Computed variants of an antibody Fv against a sigma factor-like helix-turn-helix protein

The target was a sigma factor-like helix-turn-helix DNA-binding protein from Flavobacteriaceae, possibly one domain of a longer sequence.

Target sequence: MKTYSYDVPQDIFIRYQKAFEQVLDARHYEILRLRVEDGLGFSEIAKLYGLSTEYIRQCAELTFETLEQTGYVGKRVISK

Starting antibody Fv, heavy (VH) and light (VL) chains: VH: EVQLVESGGGLVQPKGSLKLSCAASGFTFSSYIMNWVRQAPGKGLEWVARIFLKENNYVTYYADSVKDRFTISRDDSQSMLYLQMNNLKTEDTAMYYCVRKDGRYWGQGTSVTVSS VL: DIQMTQSPASLSASVGETVTITCRASGNIGSYLAWFQQKQGKSPQLLVYNANILADGVPSRFSGSGSGTQYSLKINSLQPEDFGSYYCQHHKGLTRTFGGGTKLEIK

Backbone model:
């Protein structure tokens, strides 16, 4: 599975899972859960939804931004 | 209180059919991917099937041992999980468990015996 | 699919002893591994997920460890209620596979 700077760490997800379910859009929450709990790639998740891989990736990026804005994750590290 | 209650097990002849049910309560059933797991007498656990959410078009996956013979399905309005078992073999004799995706809740199981 | 090889198949131990059960995956499962306990005549219960996270209500004498393809469940200071069967299961990807199980018996 390819990893991204906007992936939510497993320990953060476990710690705040109930809060994430409350603050995230339901689809965005389930996409996050599938990545973290099942280790699925965006193309695999896209197949489950019948949506494009890029749309699913954008949902994941937006999820990170939401969690960043509410203080659950730190700012993204820009790769070199 | 989360509960999962299986039913529909029994004695059936080889090549016969049987449909298992699992009644769920105490949680939002439609928000959880669900599984069937079985255990032959005196043997270990074997994952059988799983079914994804309505938003995932109810996509299903099966163990190779049951593929094309078993069908997992769900009715979210009634909070029910099902397992349709066709072309049964003696190897399908087991206790069948309904299991929520996270593995935190298992039913008590329903017994299936396939014997001539 | 990923195959799970669990050992030993059976183990005898006394109350107060420490035991370790191991599980090997045929491919890297990225710490997506759970341990279940099954007491005779009962449904399985989750002990550990994500290789090392204890489920709610599980005593701290249980611990999970490992990464990649090699995983272990350690039970410190065995209690009478710990005897039964133990199963690993990977939870990576679209399908699941259990290990063959370990029967832990009182010596």

Structures and binding outcomes alike were computed, and no measured affinity supports any of them. Residues are numbered sequentially along each chain as shown.

The first mutant carried heavy F52K, E55R and N57I with light R96N. Against the target, these mutations were predicted to make for a much worse binder than the starting design, which remained the current lead. In that lead, heavy Phe52 packed on target Leu48, heavy Glu55 hydrogen-bonded to and packed on target Tyr49, and light Arg96 formed a salt bridge with target Asp38; heavy Asn57 made only slight contact. The new side chains could not be placed reliably, so their contacts are unknown. One plausible cost was the Arg96 charge pair, which asparagine cannot replace.

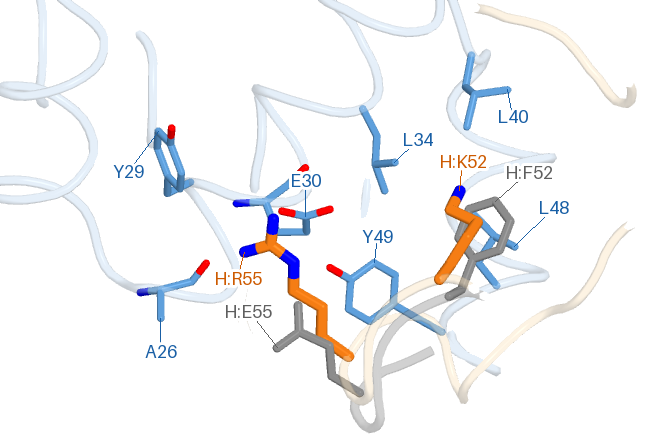
Close-up of heavy F52K and E55R laid onto the earlier design's pose, with old side chains gray, new ones orange and target residues, including Glu30, Leu48 and Tyr49, blue. Here and below, any dashes link polar atoms that lie close in one sampled model; only those that persist from model to model count as bonds in the text.

The next mutant combined heavy N56Q and V59L. Relative to the current lead, it was predicted to make the interaction with the target stronger, and it became the new lead. Heavy Gln56 kept the packing of Asn56 on target Leu48 and Tyr49 and added a hydrogen bond to Tyr49, perhaps because its side chain is longer. Heavy Leu59 still packed on Leu48. Nearby, heavy Asn57 gained hydrogen bonds to the backbone of Leu48 and Tyr49, and heavy Tyr61 packed on Leu48, while heavy Glu55 lost its hydrogen bond to Tyr49.

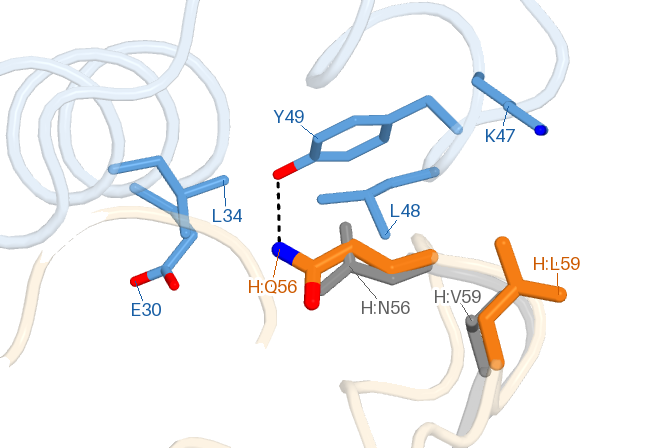
Close-up of heavy N56Q and V59L with target residues including Glu30, Leu48 and Tyr49.

Heavy Q56L and L59V were then joined with light Y32F and H91R. After these mutations, the binder was predicted to show a large loss in affinity relative to the current lead, which was kept. Before the change, light Tyr32 hydrogen-bonded to the backbone of target Arg35 and Val36 and packed on residues 36 to 39, and light His91 hydrogen-bonded to the backbone of target Glu37. The mutant's contacts could not be modelled reliably. Leucine at heavy 56 cannot form the hydrogen bond that Gln56 made to target Tyr49, which may have contributed.

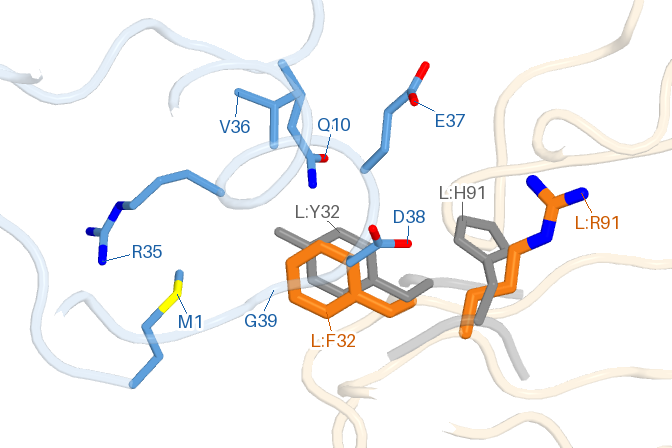
Close-up of light Y32F and H91R with target residues including Val36, Glu37 and Asp38.

Another mutant held heavy F52L and K101V with light L94M. Our model estimated that this set diminished binding, and the current lead stood. Heavy Leu52 still packed on target Leu48. Heavy Lys101 had paired with target Glu37 and Asp38 despite lying near the like-charged Arg33; Val101 packed on Arg33 instead. Light Met94 kept target Leu40 but exchanged Leu48 for Asp38. The uncharged valine's inability to replace the salt bridges is a likely part of the loss, though the three mutations were not separated.

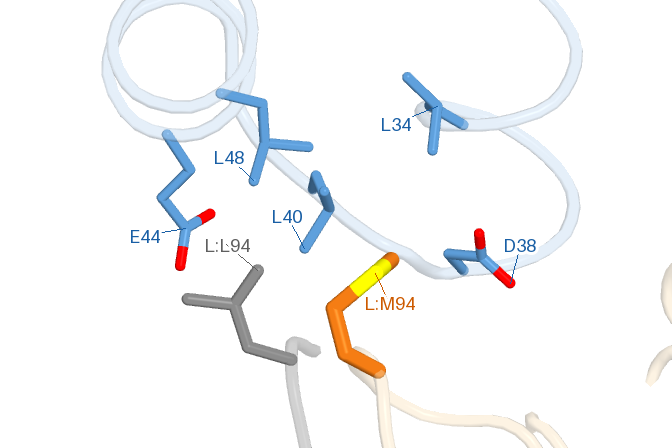
Close-up of light L94M with target residues including Asp38, Leu40 and Leu48.

Heavy I33E and E55M were examined together with light Y32L. The predicted call was enhanced binding, and all three mutations were carried forward. Heavy Ile33 had made little contact; Glu33 formed a salt bridge with target Arg33, although it also lay near the like-charged Asp38. Heavy Glu55 had paired with target Arg27 and packed on Tyr49, whereas Met55 packed on Ala26, Arg27, Glu30 and Tyr49. Light Leu32 kept packing only on Asp38 and lost Tyr32's hydrogen bonds. The new charge pair and the broader methionine packing may together have outweighed that loss.

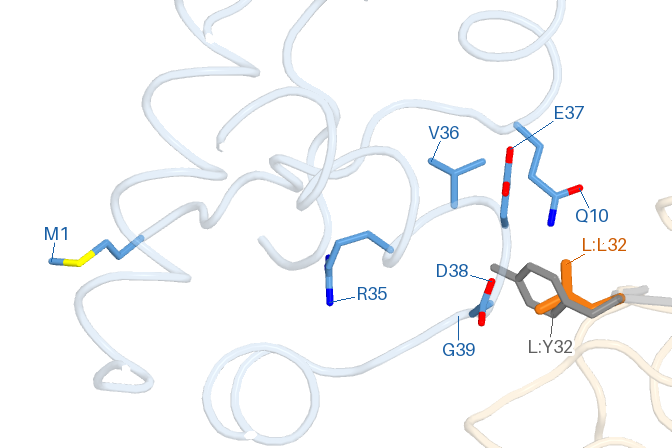
Close-up of light Y32L with target residues including Arg35, Val36 and Asp38.

Heavy M55K and K101Y came next. Against the target, this pair was predicted to make for a much worse binder, so the current lead was retained. Heavy Lys55 kept only the packing on target Tyr49. Heavy Tyr101 packed on target Arg33 and hydrogen-bonded to Glu37, but the salt bridges of Lys101 were gone. Heavy Gln56 also lost its contacts with Glu30 and Leu34. Charged lysine was probably a poor substitute for methionine's apolar packing, but the share of each mutation is unknown.

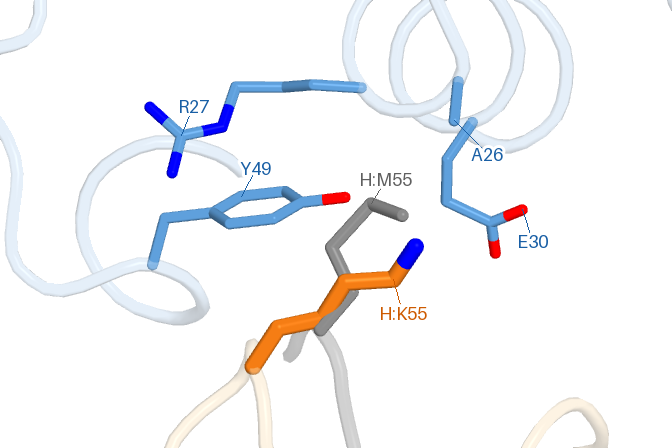
Close-up of heavy M55K with target residues Ala26, Arg27, Glu30 and Tyr49.

A further mutant bore heavy M55S and Q56F with light L32M. Relative to the current lead, it was predicted to make the interaction with the target far weaker, and it was set aside. Heavy Ser55 only grazed target Glu30 and Tyr49. Heavy Phe56 packed on Glu30, Leu34, Leu48 and Tyr49 but gave up the hydrogen bonds of Gln56 to Glu30 and Tyr49. Light Met32 added Gly39 to its packing on Asp38. Serine may simply have been too small to cover the surface that Met55 had covered.

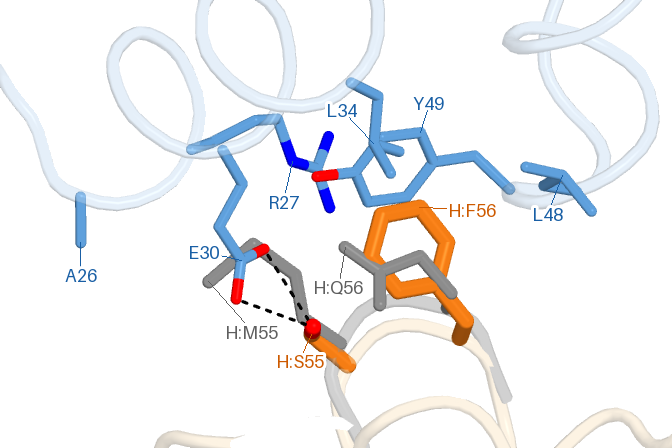
Close-up of heavy M55S and Q56F with target residues including Ala26, Glu30, Leu48 and Tyr49.

Heavy F52Y was combined with light L32I, Y49R and H91V. After these mutations, the binder was predicted to show a large loss in affinity relative to the current lead, which did not change. Heavy Tyr52 kept its packing on target Leu34 and Leu48 and gained a hydrogen bond to Asp38, but heavy Arg50 lost its salt bridge with that same aspartate. Light Ile32 and Arg49 made only glancing contacts. Light Val91 cannot make the side-chain hydrogen bond that His91 gave to the backbone of Glu37, a probable contributor.

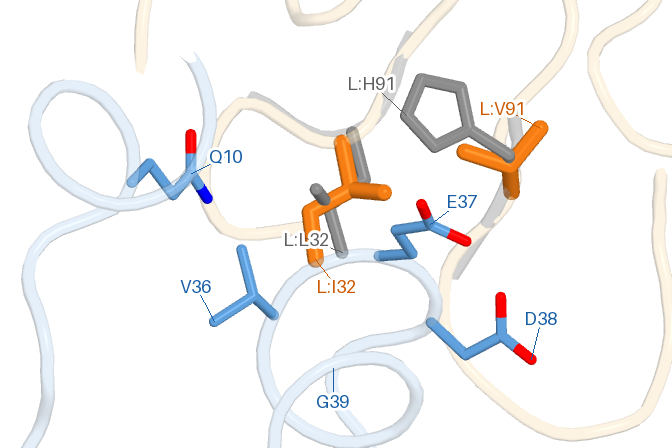
Close-up of light L32I and H91V with target residues including Val36, Glu37 and Asp38.

The mutant that followed had heavy E33R, F52Y and L59F with light G93A. Our model estimated that the combination strongly diminished binding, and the lead was unchanged. Heavy Arg33 paired with target Glu37 and Asp38 but now faced target Arg33, the residue that Glu33 had bridged; this repulsion may have hurt. Heavy Arg50 lost its salt bridge with Asp38. Heavy Tyr52 retained its packing, heavy Phe59 added Lys47 to Leu48, and light Ala93 kept the backbone hydrogen bond to Asp38.

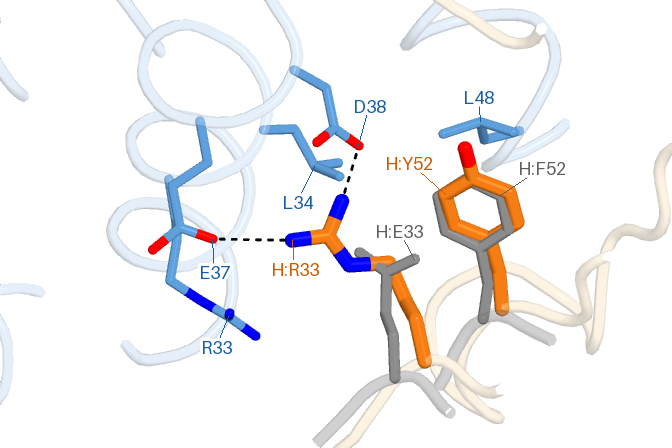
Close-up of heavy E33R and F52Y with target residues including Arg33, Glu37 and Asp38.

Three light-chain mutations, G30D, L32V and R96L, were tested together. The predicted call was reduced binding, and the current lead stayed in place. Light Asp30, like Gly30, scarcely met target Gln10, and light Val32 lost the packing on Asp38. Light His91 shifted its hydrogen bond from the Glu37 backbone to Asp38. Light Leu96 had no steady contact with the target, and the loss of Arg96's salt bridge with Asp38 is the most evident candidate for the decline.

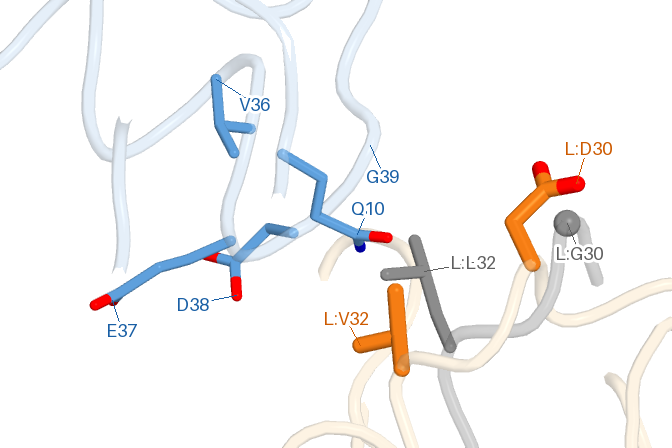
Close-up of light G30D and L32V with target residues including Gln10, Glu37 and Asp38.

Heavy M55F was paired with light G30N and G93D. Against the target, the three mutations were predicted to make for a much worse binder than the current lead, which was kept. Heavy Phe55 touched the same four target residues as Met55, and light Asp93 preserved the backbone hydrogen bond to Asp38. However, heavy Gln56 lost its packing on Leu34 and Leu48, and Asp93 came near target Glu44, where like charges may have been unfavorable.

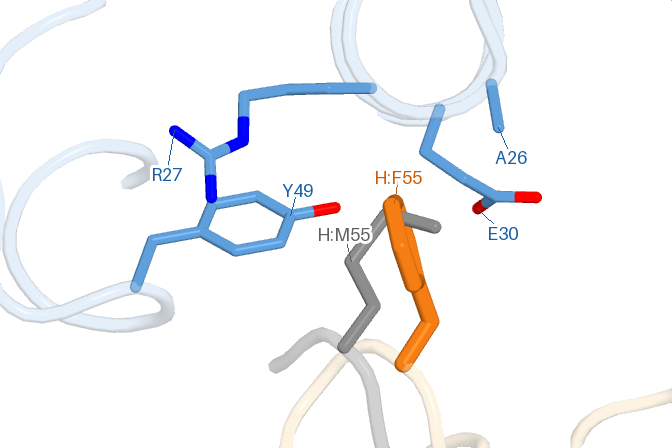
Close-up of heavy M55F with target residues Ala26, Arg27, Glu30 and Tyr49.

A double mutant contained heavy F52Y and light H91Y. Relative to the current lead, it was predicted to make the interaction with the target weaker, and neither mutation was adopted. Heavy Tyr52 kept its packing on target Leu34 and Leu48 and gained a hydrogen bond to Asp38. Light Tyr91 merely brushed Glu37 and Asp38, without the hydrogen bond that His91 had made to the Glu37 backbone. That loss may have outweighed the gain at heavy 52.

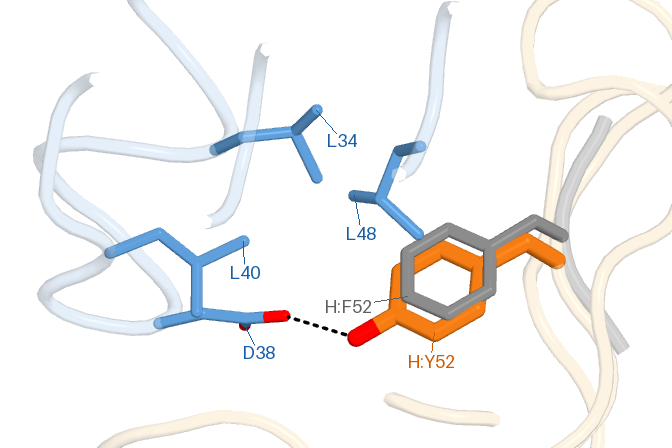
Close-up of heavy F52Y with target residues including Leu34, Asp38 and Leu48.

Heavy L59V and K101Y were then introduced with light Y49R and I53Y. After these mutations, the binder was predicted to show a gain in affinity over the current lead, and the mutant replaced it. Heavy Val59 still packed on target Leu48. Heavy Tyr101 packed on Arg33 but lost the salt bridges of Lys101 to Glu37 and Asp38. Light Arg49 formed a new salt bridge with Glu37, light Tyr53 packed on Asp11 and Ile14, and light Asn50 gained hydrogen bonds to Gln10 and Glu37. The light-chain contacts plausibly compensated for the lost lysine.

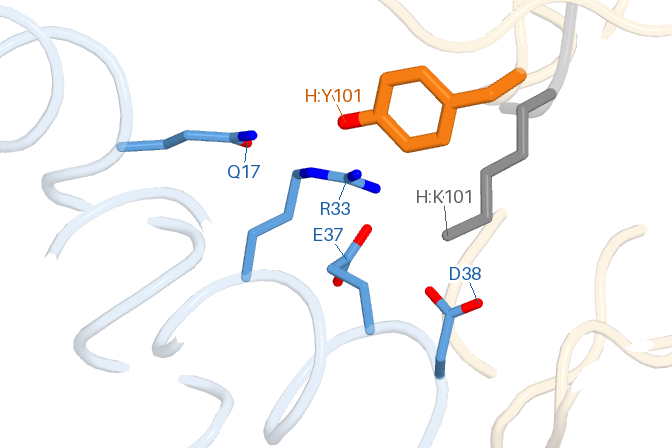
Close-up of heavy K101Y with target residues Gln17, Arg33, Glu37 and Asp38.

Heavy M55K was revisited with light L32F and H91R. Our model estimated that this set diminished binding, so the current lead remained. Heavy Lys55 formed a salt bridge with target Glu30 but lost Met55's packing on Ala26 and Tyr49. Light Phe32 packed more widely, across residues 36 to 39. Light Arg91 lost the hydrogen bond to the Glu37 backbone. One new charge pair may not have repaid the lost apolar packing.

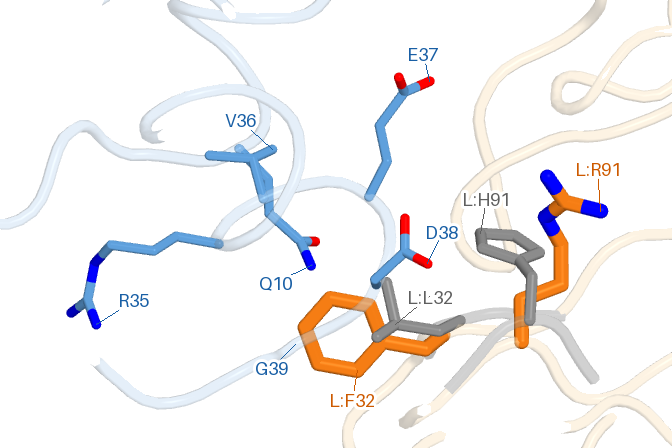
Close-up of light L32F and H91R with target residues including Val36, Glu37 and Asp38.

Four light-chain mutations, N50H, G93V, L94H and R96G, were examined as a group. The predicted call was strongly reduced binding, and the current lead was retained. Light His50 kept the hydrogen bond to target Gln10 but not the one to Glu37. Light Val93 maintained the backbone hydrogen bond to Asp38 and packed on Leu40, which His94 now barely reached. Glycine at light 96 has no side chain to pair with Asp38, a likely part of the loss.

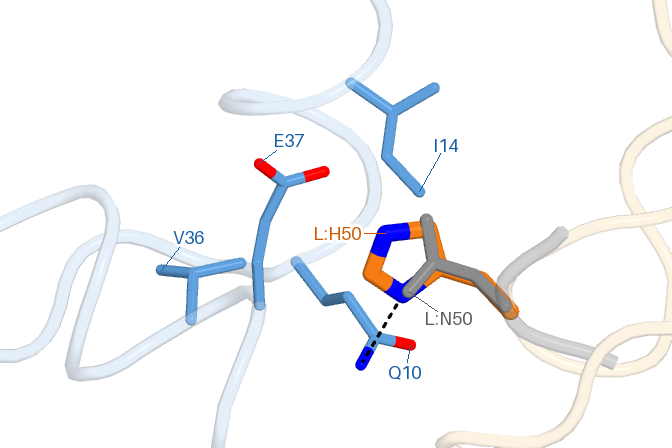
Close-up of light N50H with target residues Gln10, Ile14, Val36 and Glu37.

The mutant with heavy R50Y and M55F and light Y53F followed. Against the target, it was predicted to make for a much worse binder, and the current lead held. Heavy Arg50 had bridged target Asp38; Tyr50 only skimmed Arg33 and Asp38. Heavy Phe55 still packed on Ala26 and Tyr49, and light Phe53 still packed on Asp11 and Ile14. Loss of the Arg50 charge is a reasonable explanation, though not an isolated one.

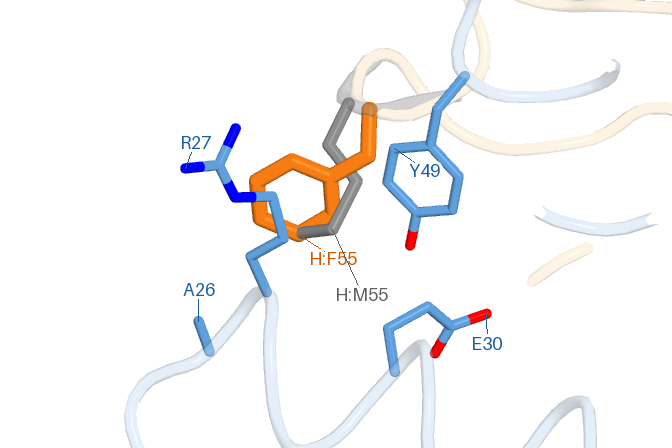
Close-up of heavy M55F with target residues Ala26, Arg27, Glu30 and Tyr49.

Heavy V59A was joined with light L32M and G93Q. Relative to the current lead, the mutant was predicted to make the interaction with the target neither appreciably stronger nor weaker, and the lead was not replaced. Heavy Ala59 scarcely touched target Leu48, light Met32 added Gly39 to its packing on Glu37 and Asp38, and light Gln93 kept the backbone hydrogen bond to Asp38. Light Asn50 lost its contacts with Gln10. Small gains and losses may have cancelled.

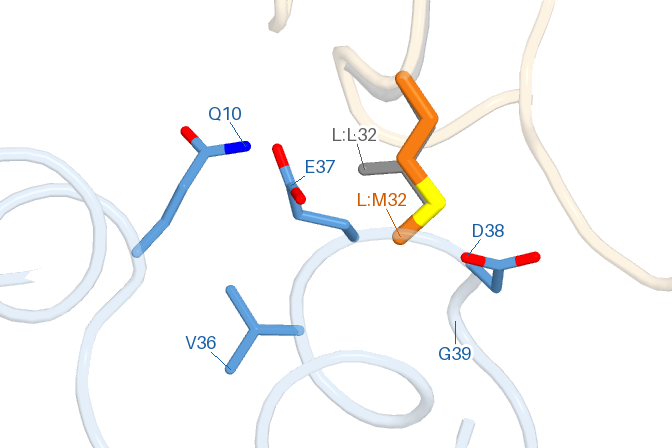
Close-up of light L32M with target residues including Glu37, Asp38 and Gly39.

Heavy F52A was combined with light Y53K and L94P. After these mutations, the binder was predicted to show a loss in affinity relative to the current lead, which was kept. Heavy Ala52 had no steady contact with the target, whereas Phe52 had packed on Leu48. Light Lys53 kept Ile14 but lost Asp11, and light Pro94 barely reached Leu40. Reduced apolar cover, most obviously at heavy 52, probably contributed.

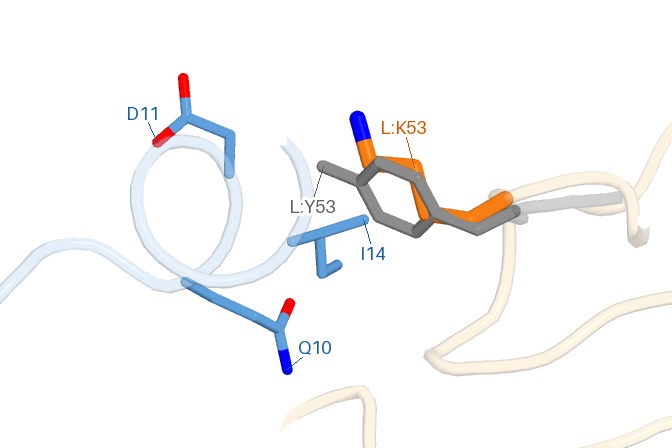
Close-up of light Y53K with target residues Gln10, Asp11 and Ile14.

The best design overall was therefore the mutant that introduced heavy L59V and K101Y with light Y49R and I53Y. It was predicted to bind far better than the starting design, from which it differed by heavy I33E, E55M, N56Q and K101Y and light Y32L, Y49R and I53Y; heavy 59 had returned to valine.

Final heavy and light chains: VH: EVQLVESGGGLVQPKGSLKLSCAASGFTFSSYEMNWVRQAPGKGLEWVARIFLKMQNYVTYYADSVKDRFTISRDDSQSMLYLQMNNLKTEDTAMYYCVRYDGRYWGQGTSVTVSS VL: DIQMTQSPASLSASVGETVTITCRASGNIGSLLAWFQQKQGKSPQLLVRNANYLADGVPSRFSGSGSGTQYSLKINSLQPEDFGSYYCQHHKGLTRTFGGGTKLEIK

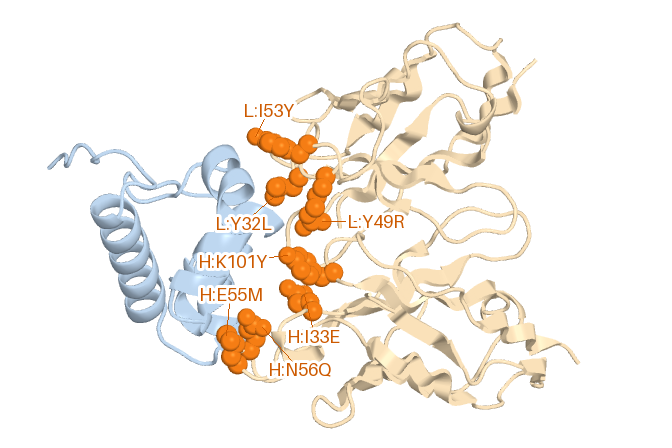
The whole final complex, with the target pale blue, the binder pale orange and the side chains that differ from the start shown as orange spheres.

Taken together, the predictions favored a binder that met this target's charged and apolar patches with matching side chains. Around target Asp38, they favored arginine at heavy 50 and light 96; every mutant that replaced either was predicted to be worse. Glutamate at heavy 33 suited target Arg33, whereas arginine there appeared in a much worse mutant. Arginine at light 49 accompanied a gain only when it reached target Glu37.

Over target Leu48, Tyr49 and the neighboring helix, the predictions favored phenylalanine at heavy 52, methionine at heavy 55 and glutamine at heavy 56, which combined packing with hydrogen bonds. No replacement tried for these three, once in place, accompanied a gain. Heavy 59 was more tolerant: valine and leucine each appeared in improved mutants, and alanine in a neutral one.

On the light chain, histidine at 91 was favored for its hydrogen bond to the Glu37 backbone, asparagine at 50 for its polar contacts, and tyrosine at 53 for packing near Ile14. Light 93 kept its backbone hydrogen bond with every side chain modelled there, yet no substitution brought a gain. Heavy 101 depended on context, since tyrosine appeared in both a much worse mutant and the best one. The predictions advise against removing the arginines facing Asp38, placing a positive charge beside Arg33 or an acid near Glu44, and trimming the apolar side chains at heavy 52 and 55. Because mutations were always made in groups, these remain inferences about positions, not isolated effects.